Mutating a nanobody against an HPt domain-containing protein

The target is an HPt domain-containing protein from a Spirochaetales bacterium.

Target sequence: MHAVEEHHRFDKLIRKYYCDQQMIRELLKILVRDLPNSLHELEAGLMETNVAKVRKAAHSLANISGTVLESEILDLARKVEYACASQNLKEAELYLPPLRERVSELCVDAGKFLQVS

Starting nanobody (the binder), numbered sequentially along the chain: QVQLVETGGGLVQAGGSLRLSCAASGRLFKLMDIAWFRQAPGTEREFVALINVGGIEKYADSVKGRFVISRDNDKNMAYLQMNSLKSEDTAIYYCGAEWFSGGVLSKDEDDFDYWGQGTQVTVSS

Backbone model:
Amino acid sequence: MHAVEEHHRFDKLIRKYYCDQQMIRELLKILVRDLPNSLHELEAGLMETNVAKVRKAAHSLANISGTVLESEILDLARKVEYACASQNLKEAELYLPPLRERVSELCVDAGKFLQVS
Amino acid sequence: QVQLVETGGGLVQAGGSLRLSCAASGRLFKLMDIAWFRQAPGTEREFVALINVGGIEKYADSVKGRFVISRDNDKNMAYLQMNSLKSEDTAIYYCGAEWFSGGVLSKDEDDFDYWGQGTQVTVSS
Repeated sequence: MHAVEEHHRFDKLIRKYYCDQQMIRELLKILVRDLPNSLHELEAGLMETNVAKVRKAAHSLANISGTVLESEILDLARKVEYACASQNLKEAELYLPPLRERVSELCVDAGKFLQVS
Repeated sequence: QVQLVETGGGLVQAGGSLRLSCAASGRLFKLMDIAWFRQAPGTEREFVALINVGGIEKYADSVKGRFVISRDNDKNMAYLQMNSLKSEDTAIYYCGAEWFSGGVLSKDEDDFDYWGQGTQVTVSS
């Protein structure tokens, strides 16, 4: 039952949930679906100059990322959220490139985990 | 994939009680903050009560002392015990869920990612 996949990225998550493989798989499946969707909504909000849409997307990104212990994505998403509170979309936009890169990397790693676990 | 279903609504006389249930699908319920909102005809959806992953509760002033929110993570259920019901409590009650981030408890409906379809509570005089 504990043929543990040695993924450095998800080791803390596995320990947090006591190696509950079904929970980890369900969580990562939602992450792979929902993180790109939230990022897309954030990008769309920036294109539309829609502060509320950007803030809502950033809030969702932050919450999902925190749940899976992805502190860098969490921090970036919180910065976008806080920039929206001050109506500063120029600042929010600065965080988009690193957010895009980190979300992509996470989704690739999660996909690999889901294939072998 | 997180689906929420509310049950327990109905018709009740003023001063009476009802218990609403929110059943969640899947194993991820315990990772989510759960809230109840309500909406009367012609109004915006308003916050009623919230319980976070750690069991911390928040209530709207209008229901404080009368309503009790709780959760059972083993059964993937959240509950709203509504006591001393008043006619102004008449509304459709919605269960909402959002991922727990360890941050600020939200009373803003826009922050919740998943919603049930609602259950009607009608309080008669």

All structures and outcomes here are computed predictions, and none has been tested experimentally.

Round 1. After L28->F and K30->I in CDR1 and G103->I in CDR3, the binder is predicted to hold the target more loosely than its parent, the starting design, does. All three mutations add hydrophobic bulk, but neither design settles into a reliable position on the target, so no contact explains the loss. The parent stays.

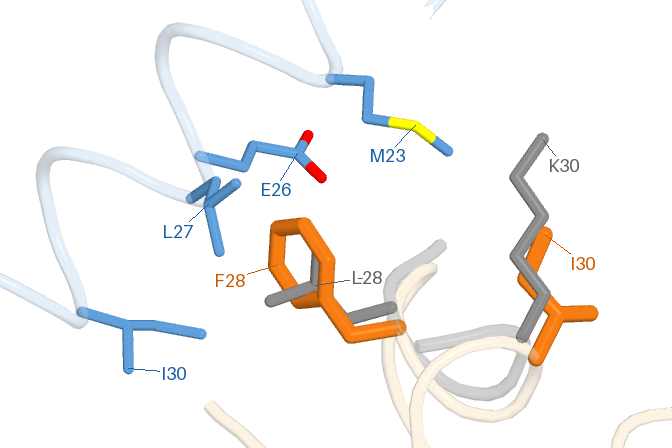
Binder mutations L28->F and K30->I with target M23, E26, L27 and I30; in the close-ups, old side chains are gray, new ones orange and target residues blue. Throughout, dashed lines are the polar contacts of just the one model drawn; the description keeps to bonds found in a majority of the models.

Round 2. E98->L in CDR3 probably leaves the binder attached less tightly, according to the prediction. Leucine lacks glutamate's charge and cannot hydrogen bond through its side chain. With the binding position still uncertain, it is unclear whether that is the cause. The mutation is dropped.

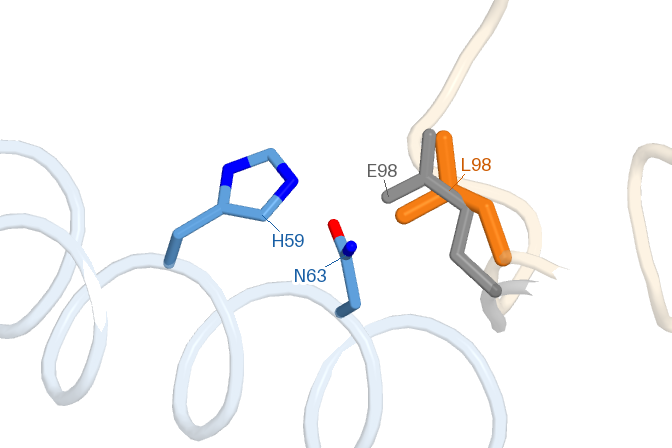
Binder mutation E98->L with target H59 and N63.

Round 3. Introduced together into CDR3, E98->D, D111->L and Y114->F produce a predicted loss in binding. They shorten one acidic side chain, remove another and take the hydroxyl off a tyrosine. No dependable complex emerges to tell these effects apart, and the parent is unchanged.

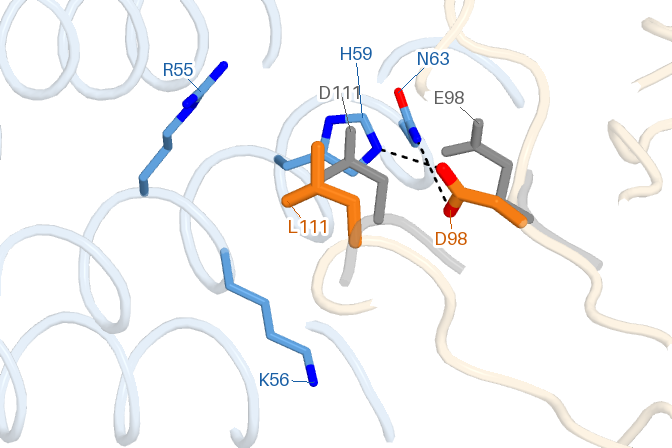
Binder mutations D111->L and E98->D with target R55, K56, H59 and N63.

Round 4. After L28->R and E98->R, the modelled hold on the target is looser than the parent's. The pair makes CDR1 and CDR3 more positive without fixing where the binder sits. Every design that replaces binder E98 has so far done worse, although only round 2 tests that position alone. Both mutations are discarded.

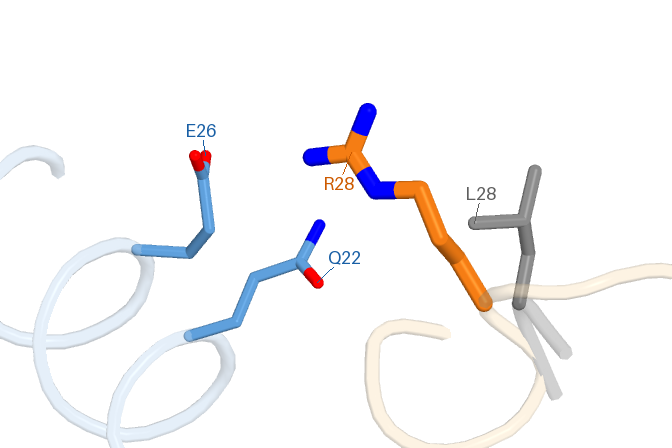
Binder mutation L28->R with target Q22 and E26, the old binder superimposed on the new pose.

Round 5. G26->A in CDR1 and W99->S in CDR3 are expected to leave the binder attached less tightly. The first restricts a flexible backbone and the second removes a large aromatic surface. Either could matter, but the placement remains too uncertain to say. The parent stays.

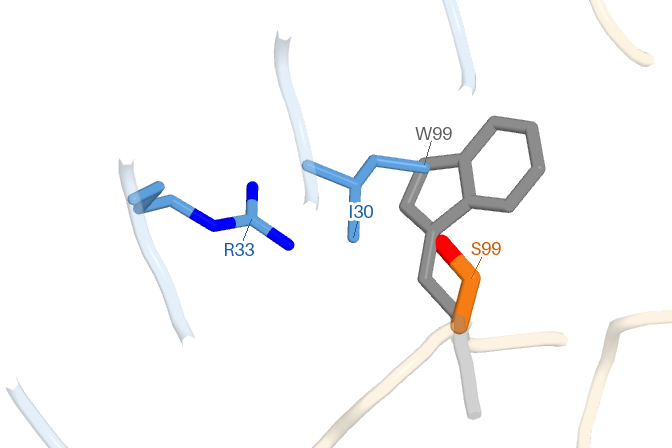
Binder mutation W99->S with target I30 and R33, the old binder superimposed on the new pose.

Round 6. Introduced into the parent, Y114->R in CDR3 produces no net change in predicted binding. Exchanging the aromatic ring for a positive charge gives no clearer picture of the complex, so the starting design remains the parent.

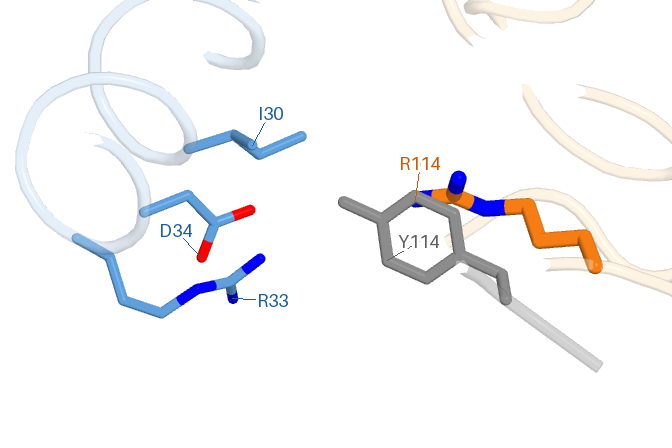
Binder mutation Y114->R with target I30, R33 and D34.

Round 7. After G26->S and S101->G, the binder is predicted to grip the target more tightly than the parent does. It now takes up a well-defined position. In CDR1, S26 hydrogen bonds to target E26, and in CDR3 the backbone of G101 hydrogen bonds to target T67. Glycine may let the loop bend and lie close to the helix there, though this round cannot separate the two mutations. This design becomes the parent.

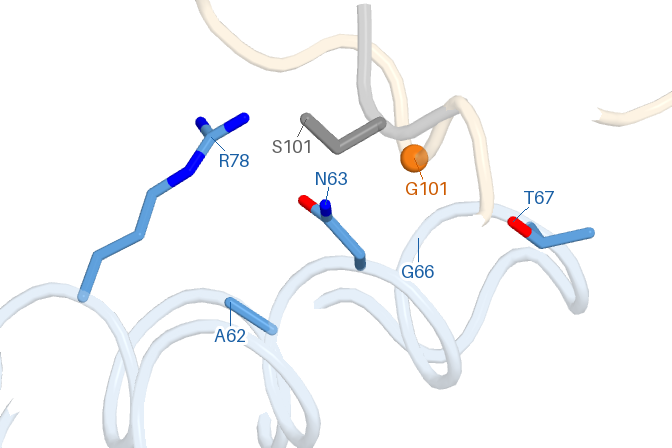
Binder mutation S101->G with target A62, N63, G66, T67 and R78.

Round 8. L31->Y in CDR1 leaves the binder attached far less tightly in the prediction. The parent's leucine nestles against target Y17, L27 and T67, whereas with tyrosine the binder no longer has a reliable placement at all. The site probably suits a compact nonpolar side chain and cannot accommodate a longer ring with a polar tip. L31 is retained.

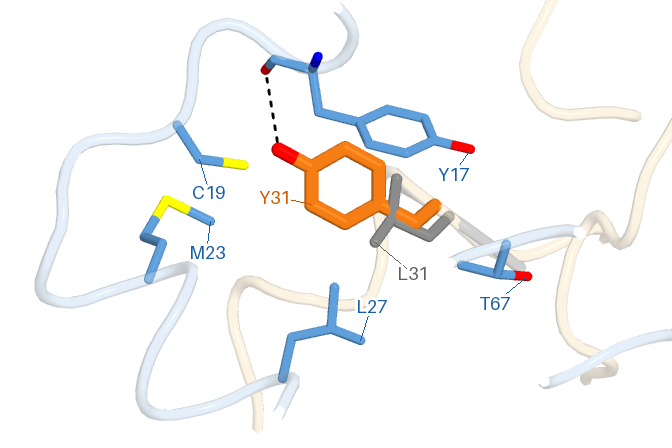
Binder mutation L31->Y with target Y17, C19, M23, L27 and T67.

Round 9. Introduced into CDR3, D108->R produces a gain in predicted binding. The aspartate forms a salt bridge with target R55, while the arginine rests against that same residue, bringing like charges together. Arginines can stack through their flat guanidinium groups, which may offset some repulsion, but the contacts do not really explain the gain. R108 is carried forward.

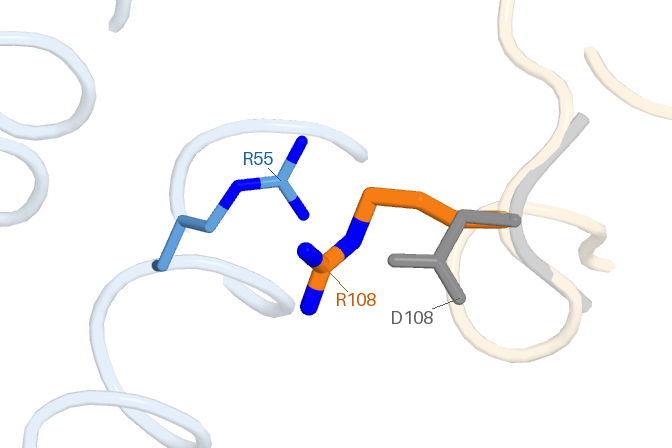
Binder mutation D108->R with target R55.

Round 10. After S26->G and F100->L, the binder is expected to hold on more loosely than the parent does. Position 26 gives up its hydrogen bond and only grazes target E26. Binder F100 brushes target N63 and T67, and leucine brushes only T67. Elsewhere, binder R27 gains contact with target Q22 and M23, while binder D113 loses a hydrogen bond to target S60. The lost hydrogen bonds may contribute, but neither mutation is tested alone. The parent stays.

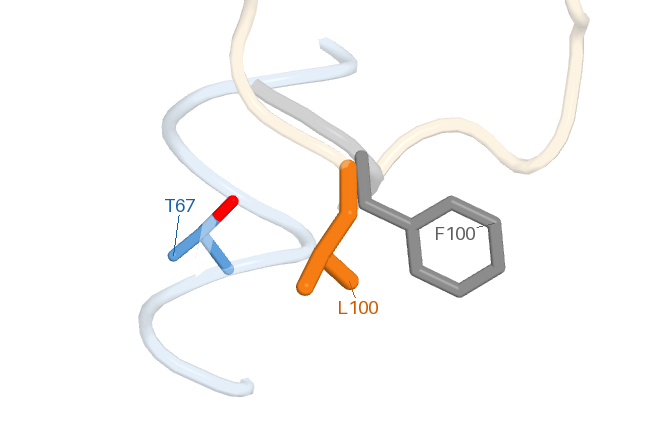
Binder mutation F100->L with target T67.

Round 11. K30->R in CDR1 probably leaves the modelled binding just as tight. Lysine lies against target M23, while arginine makes only slight contact with it. The positive charge is conserved, and the closeness of this contact appears to matter little. The parent keeps K30.

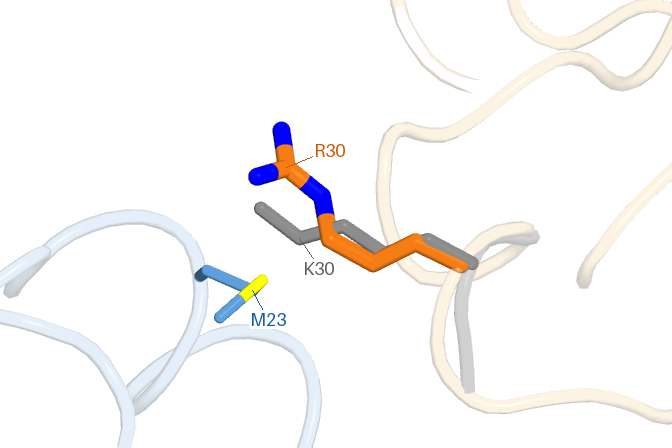
Binder mutation K30->R with target M23.

Round 12. Introduced together into CDR3, W99->F and V104->R produce a predicted gain in binding. Phenylalanine keeps tryptophan's contacts with target L27, I30 and N63, including the backbone hydrogen bond to N63, but no longer reaches I64 or T67. Binder V104 has no consistent partner, whereas R104 forms a salt bridge with target E81, despite lying near the positive R55 and R78. Binder R27 also comes to rest on target M23. The smaller ring evidently suffices for the hydrophobic patch and the salt bridge may help, but the credit cannot be divided. Both mutations enter the parent.

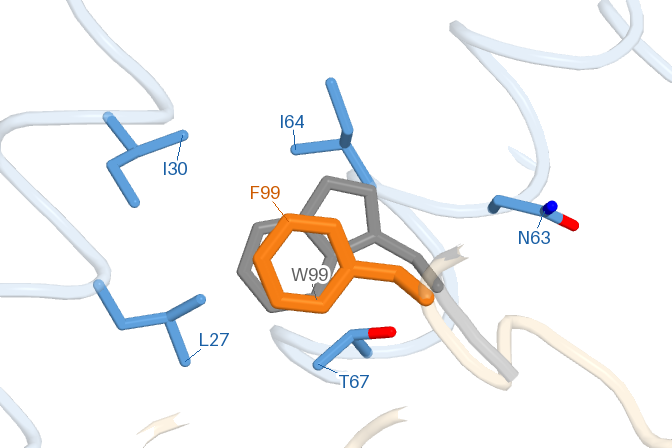
Binder mutation W99->F with target L27, I30, N63, I64 and T67.

Round 13. After G101->D, the predicted hold on the target is looser than the parent's. The backbone hydrogen bond to target T67 disappears, and the aspartate makes only a glancing contact with target R78. Binder R27 also loses touch with target M23. A side chain here probably hinders the close approach of the loop backbone, consistent with round 7. G101 stays.

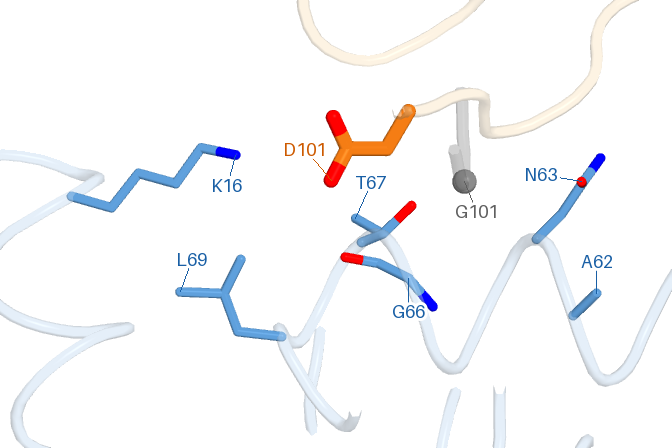
Binder mutation G101->D with target K16, A62, N63, G66, T67 and L69.

Round 14. S26->R is expected to leave the binder attached about as tightly as before. Although opposite in charge to target E26, the arginine only skims it, and serine's hydrogen bond is lost. Binder R27 gains contact with target Q22. Either that compensates or the hydrogen bond is worth little. The parent is unchanged.

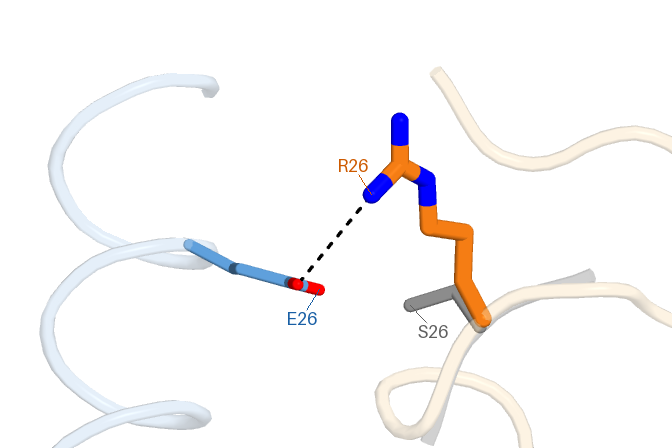
Binder mutation S26->R with target E26.

Round 15. Introduced into the parent, S26->G in CDR1, K58->T in CDR2 and F100->G in CDR3 produce a gain in computed binding. Position 26 loses its hydrogen bond to target E26, position 58 has no lasting contact with either side chain, and G100 just brushes target T67. Binder R27 meets target Q22, and binder R104 no longer lies near the like charge of target R55. Relieved repulsion or a more pliable CDR3 may help, but no mutation is isolated. Since S26->G also appears in round 10, with the opposite outcome, it is unlikely to decide either result alone. All three mutations are kept.

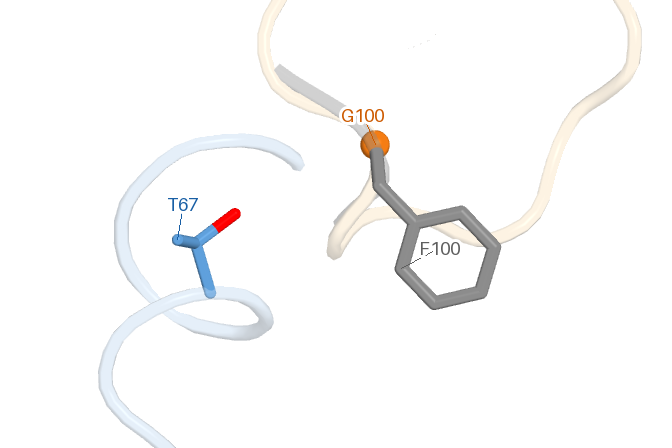
Binder mutation F100->G with target T67.

Round 16. After G101->E and Y114->D, the binder is predicted to hold the target far more loosely than the parent does. E101 forms a salt bridge with target K16 and lies against G66 and T67, but the backbone hydrogen bond to T67 is gone. So are the backbone bond from binder G102 to target N63 and the contact of binder L31 with target M23. Position 114 loses its light touch on target I30 and R33. As in round 13, a side chain at 101 seems to disturb the loop, although Y114->D may share the blame. Both are rejected.

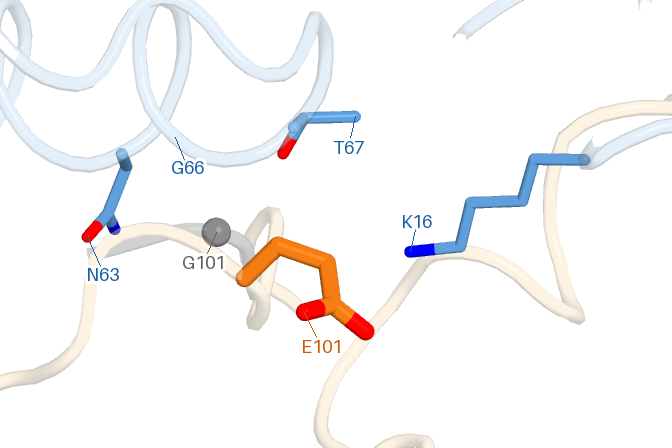
Binder mutation G101->E with target K16, N63, G66 and T67.

Round 17. G100->T, D110->A and D113->Y, all in CDR3, leave the binder attached much less tightly in the prediction. Binder positions 100 and 110 make only marginal contacts before and after, while 113 trades a salt bridge with target K56 for contact with target D34. New hydrogen bonds link binder Y114 to target D34 and the backbone of binder R27 to target E26. However, binder L31 leaves target T67, and binder E98 loses its hydrogen bond to target H59 while settling against N63. The spread of these changes suggests a shift of the whole interface that cannot be assigned to one mutation. The parent stays.

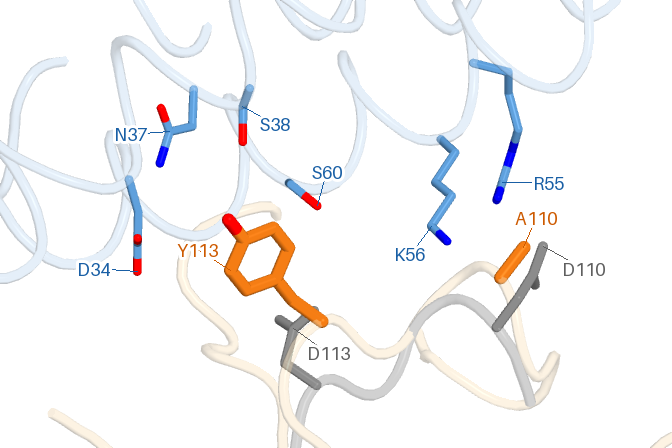
Binder mutations D113->Y and D110->A with target D34, N37, S38, R55, K56 and S60.

Round 18. Introduced into CDR3, L105->P produces a predicted gain in binding. Neither side chain makes sustained contact with the target. Binder E98 now rests against target H59, while binder L31 loses contact with target M23 and binder D113 loses its salt bridge with target K56. Proline restricts the backbone and may steady a favorable loop shape, an indirect effect that the contacts cannot confirm. The mutation is kept.

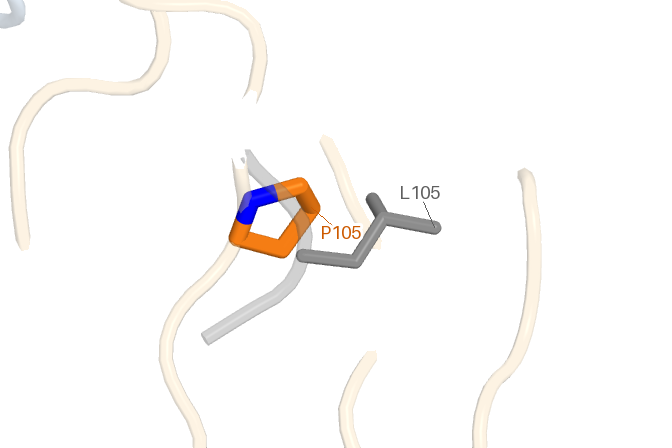
Binder mutation L105->P, with no target residue near enough to be drawn.

The round 18 design is the best overall, with a confidently modelled interface and far better predicted binding than the start. It carries K58->T, W99->F, F100->G, S101->G, V104->R, L105->P and D108->R, and position 26 has returned to glycine.

Final sequence: QVQLVETGGGLVQAGGSLRLSCAASGRLFKLMDIAWFRQAPGTEREFVALINVGGIETYADSVKGRFVISRDNDKNMAYLQMNSLKSEDTAIYYCGAEFGGGGRPSKREDDFDYWGQGTQVTVSS

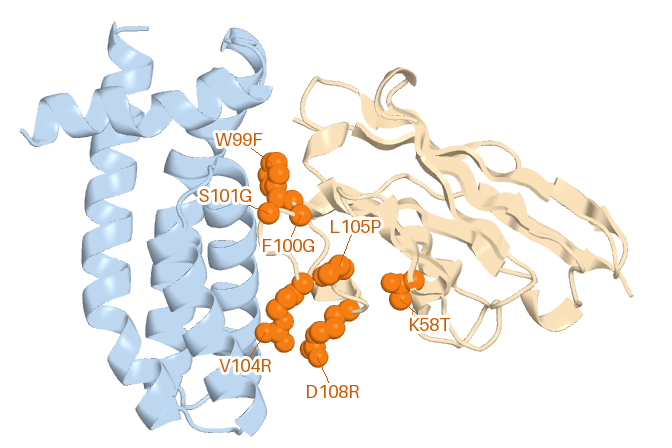
The whole final complex, with the target pale blue, the binder pale orange and side chains that differ from the start as orange spheres.

The predictions favor a binder that covers a largely nonpolar patch on the target's helices with CDR1 and CDR3. Binder L31 fits against target Y17, L27 and T67, where leucine is strongly preferred to tyrosine. An aromatic ring at binder 99 covers target L27, I30 and N63, and phenylalanine is large enough. Around them, binder L28 touches target L27, binder K30 touches M23, and binder R27 lies along Q22 and M23 while forming a salt bridge with D20.

Beside this patch, the predictions favor a glycine-rich CDR3 that binds through its backbone: F99 hydrogen bonds to target N63, G101 to T67, and G102 to N63 and R78. Glutamate suits binder 98, hydrogen bonding to target H59 and N63, and proline suits 105, away from the target. At the charged edge, binder D111 pairs with target R55 and touches H59. Binder R108 rests on target R55, and binder R104 on R78 and Y82, so charge matching alone is a poor guide there.

The predictions argue against a bulky polar ring at binder 31, acidic side chains at 101 and, less firmly, replacing E98. Arginine makes little difference at binder 26 or 30. Above all, they disfavor adding a peripheral contact, even a salt bridge, at the expense of the L31 fit or the backbone hydrogen bonds of CDR3.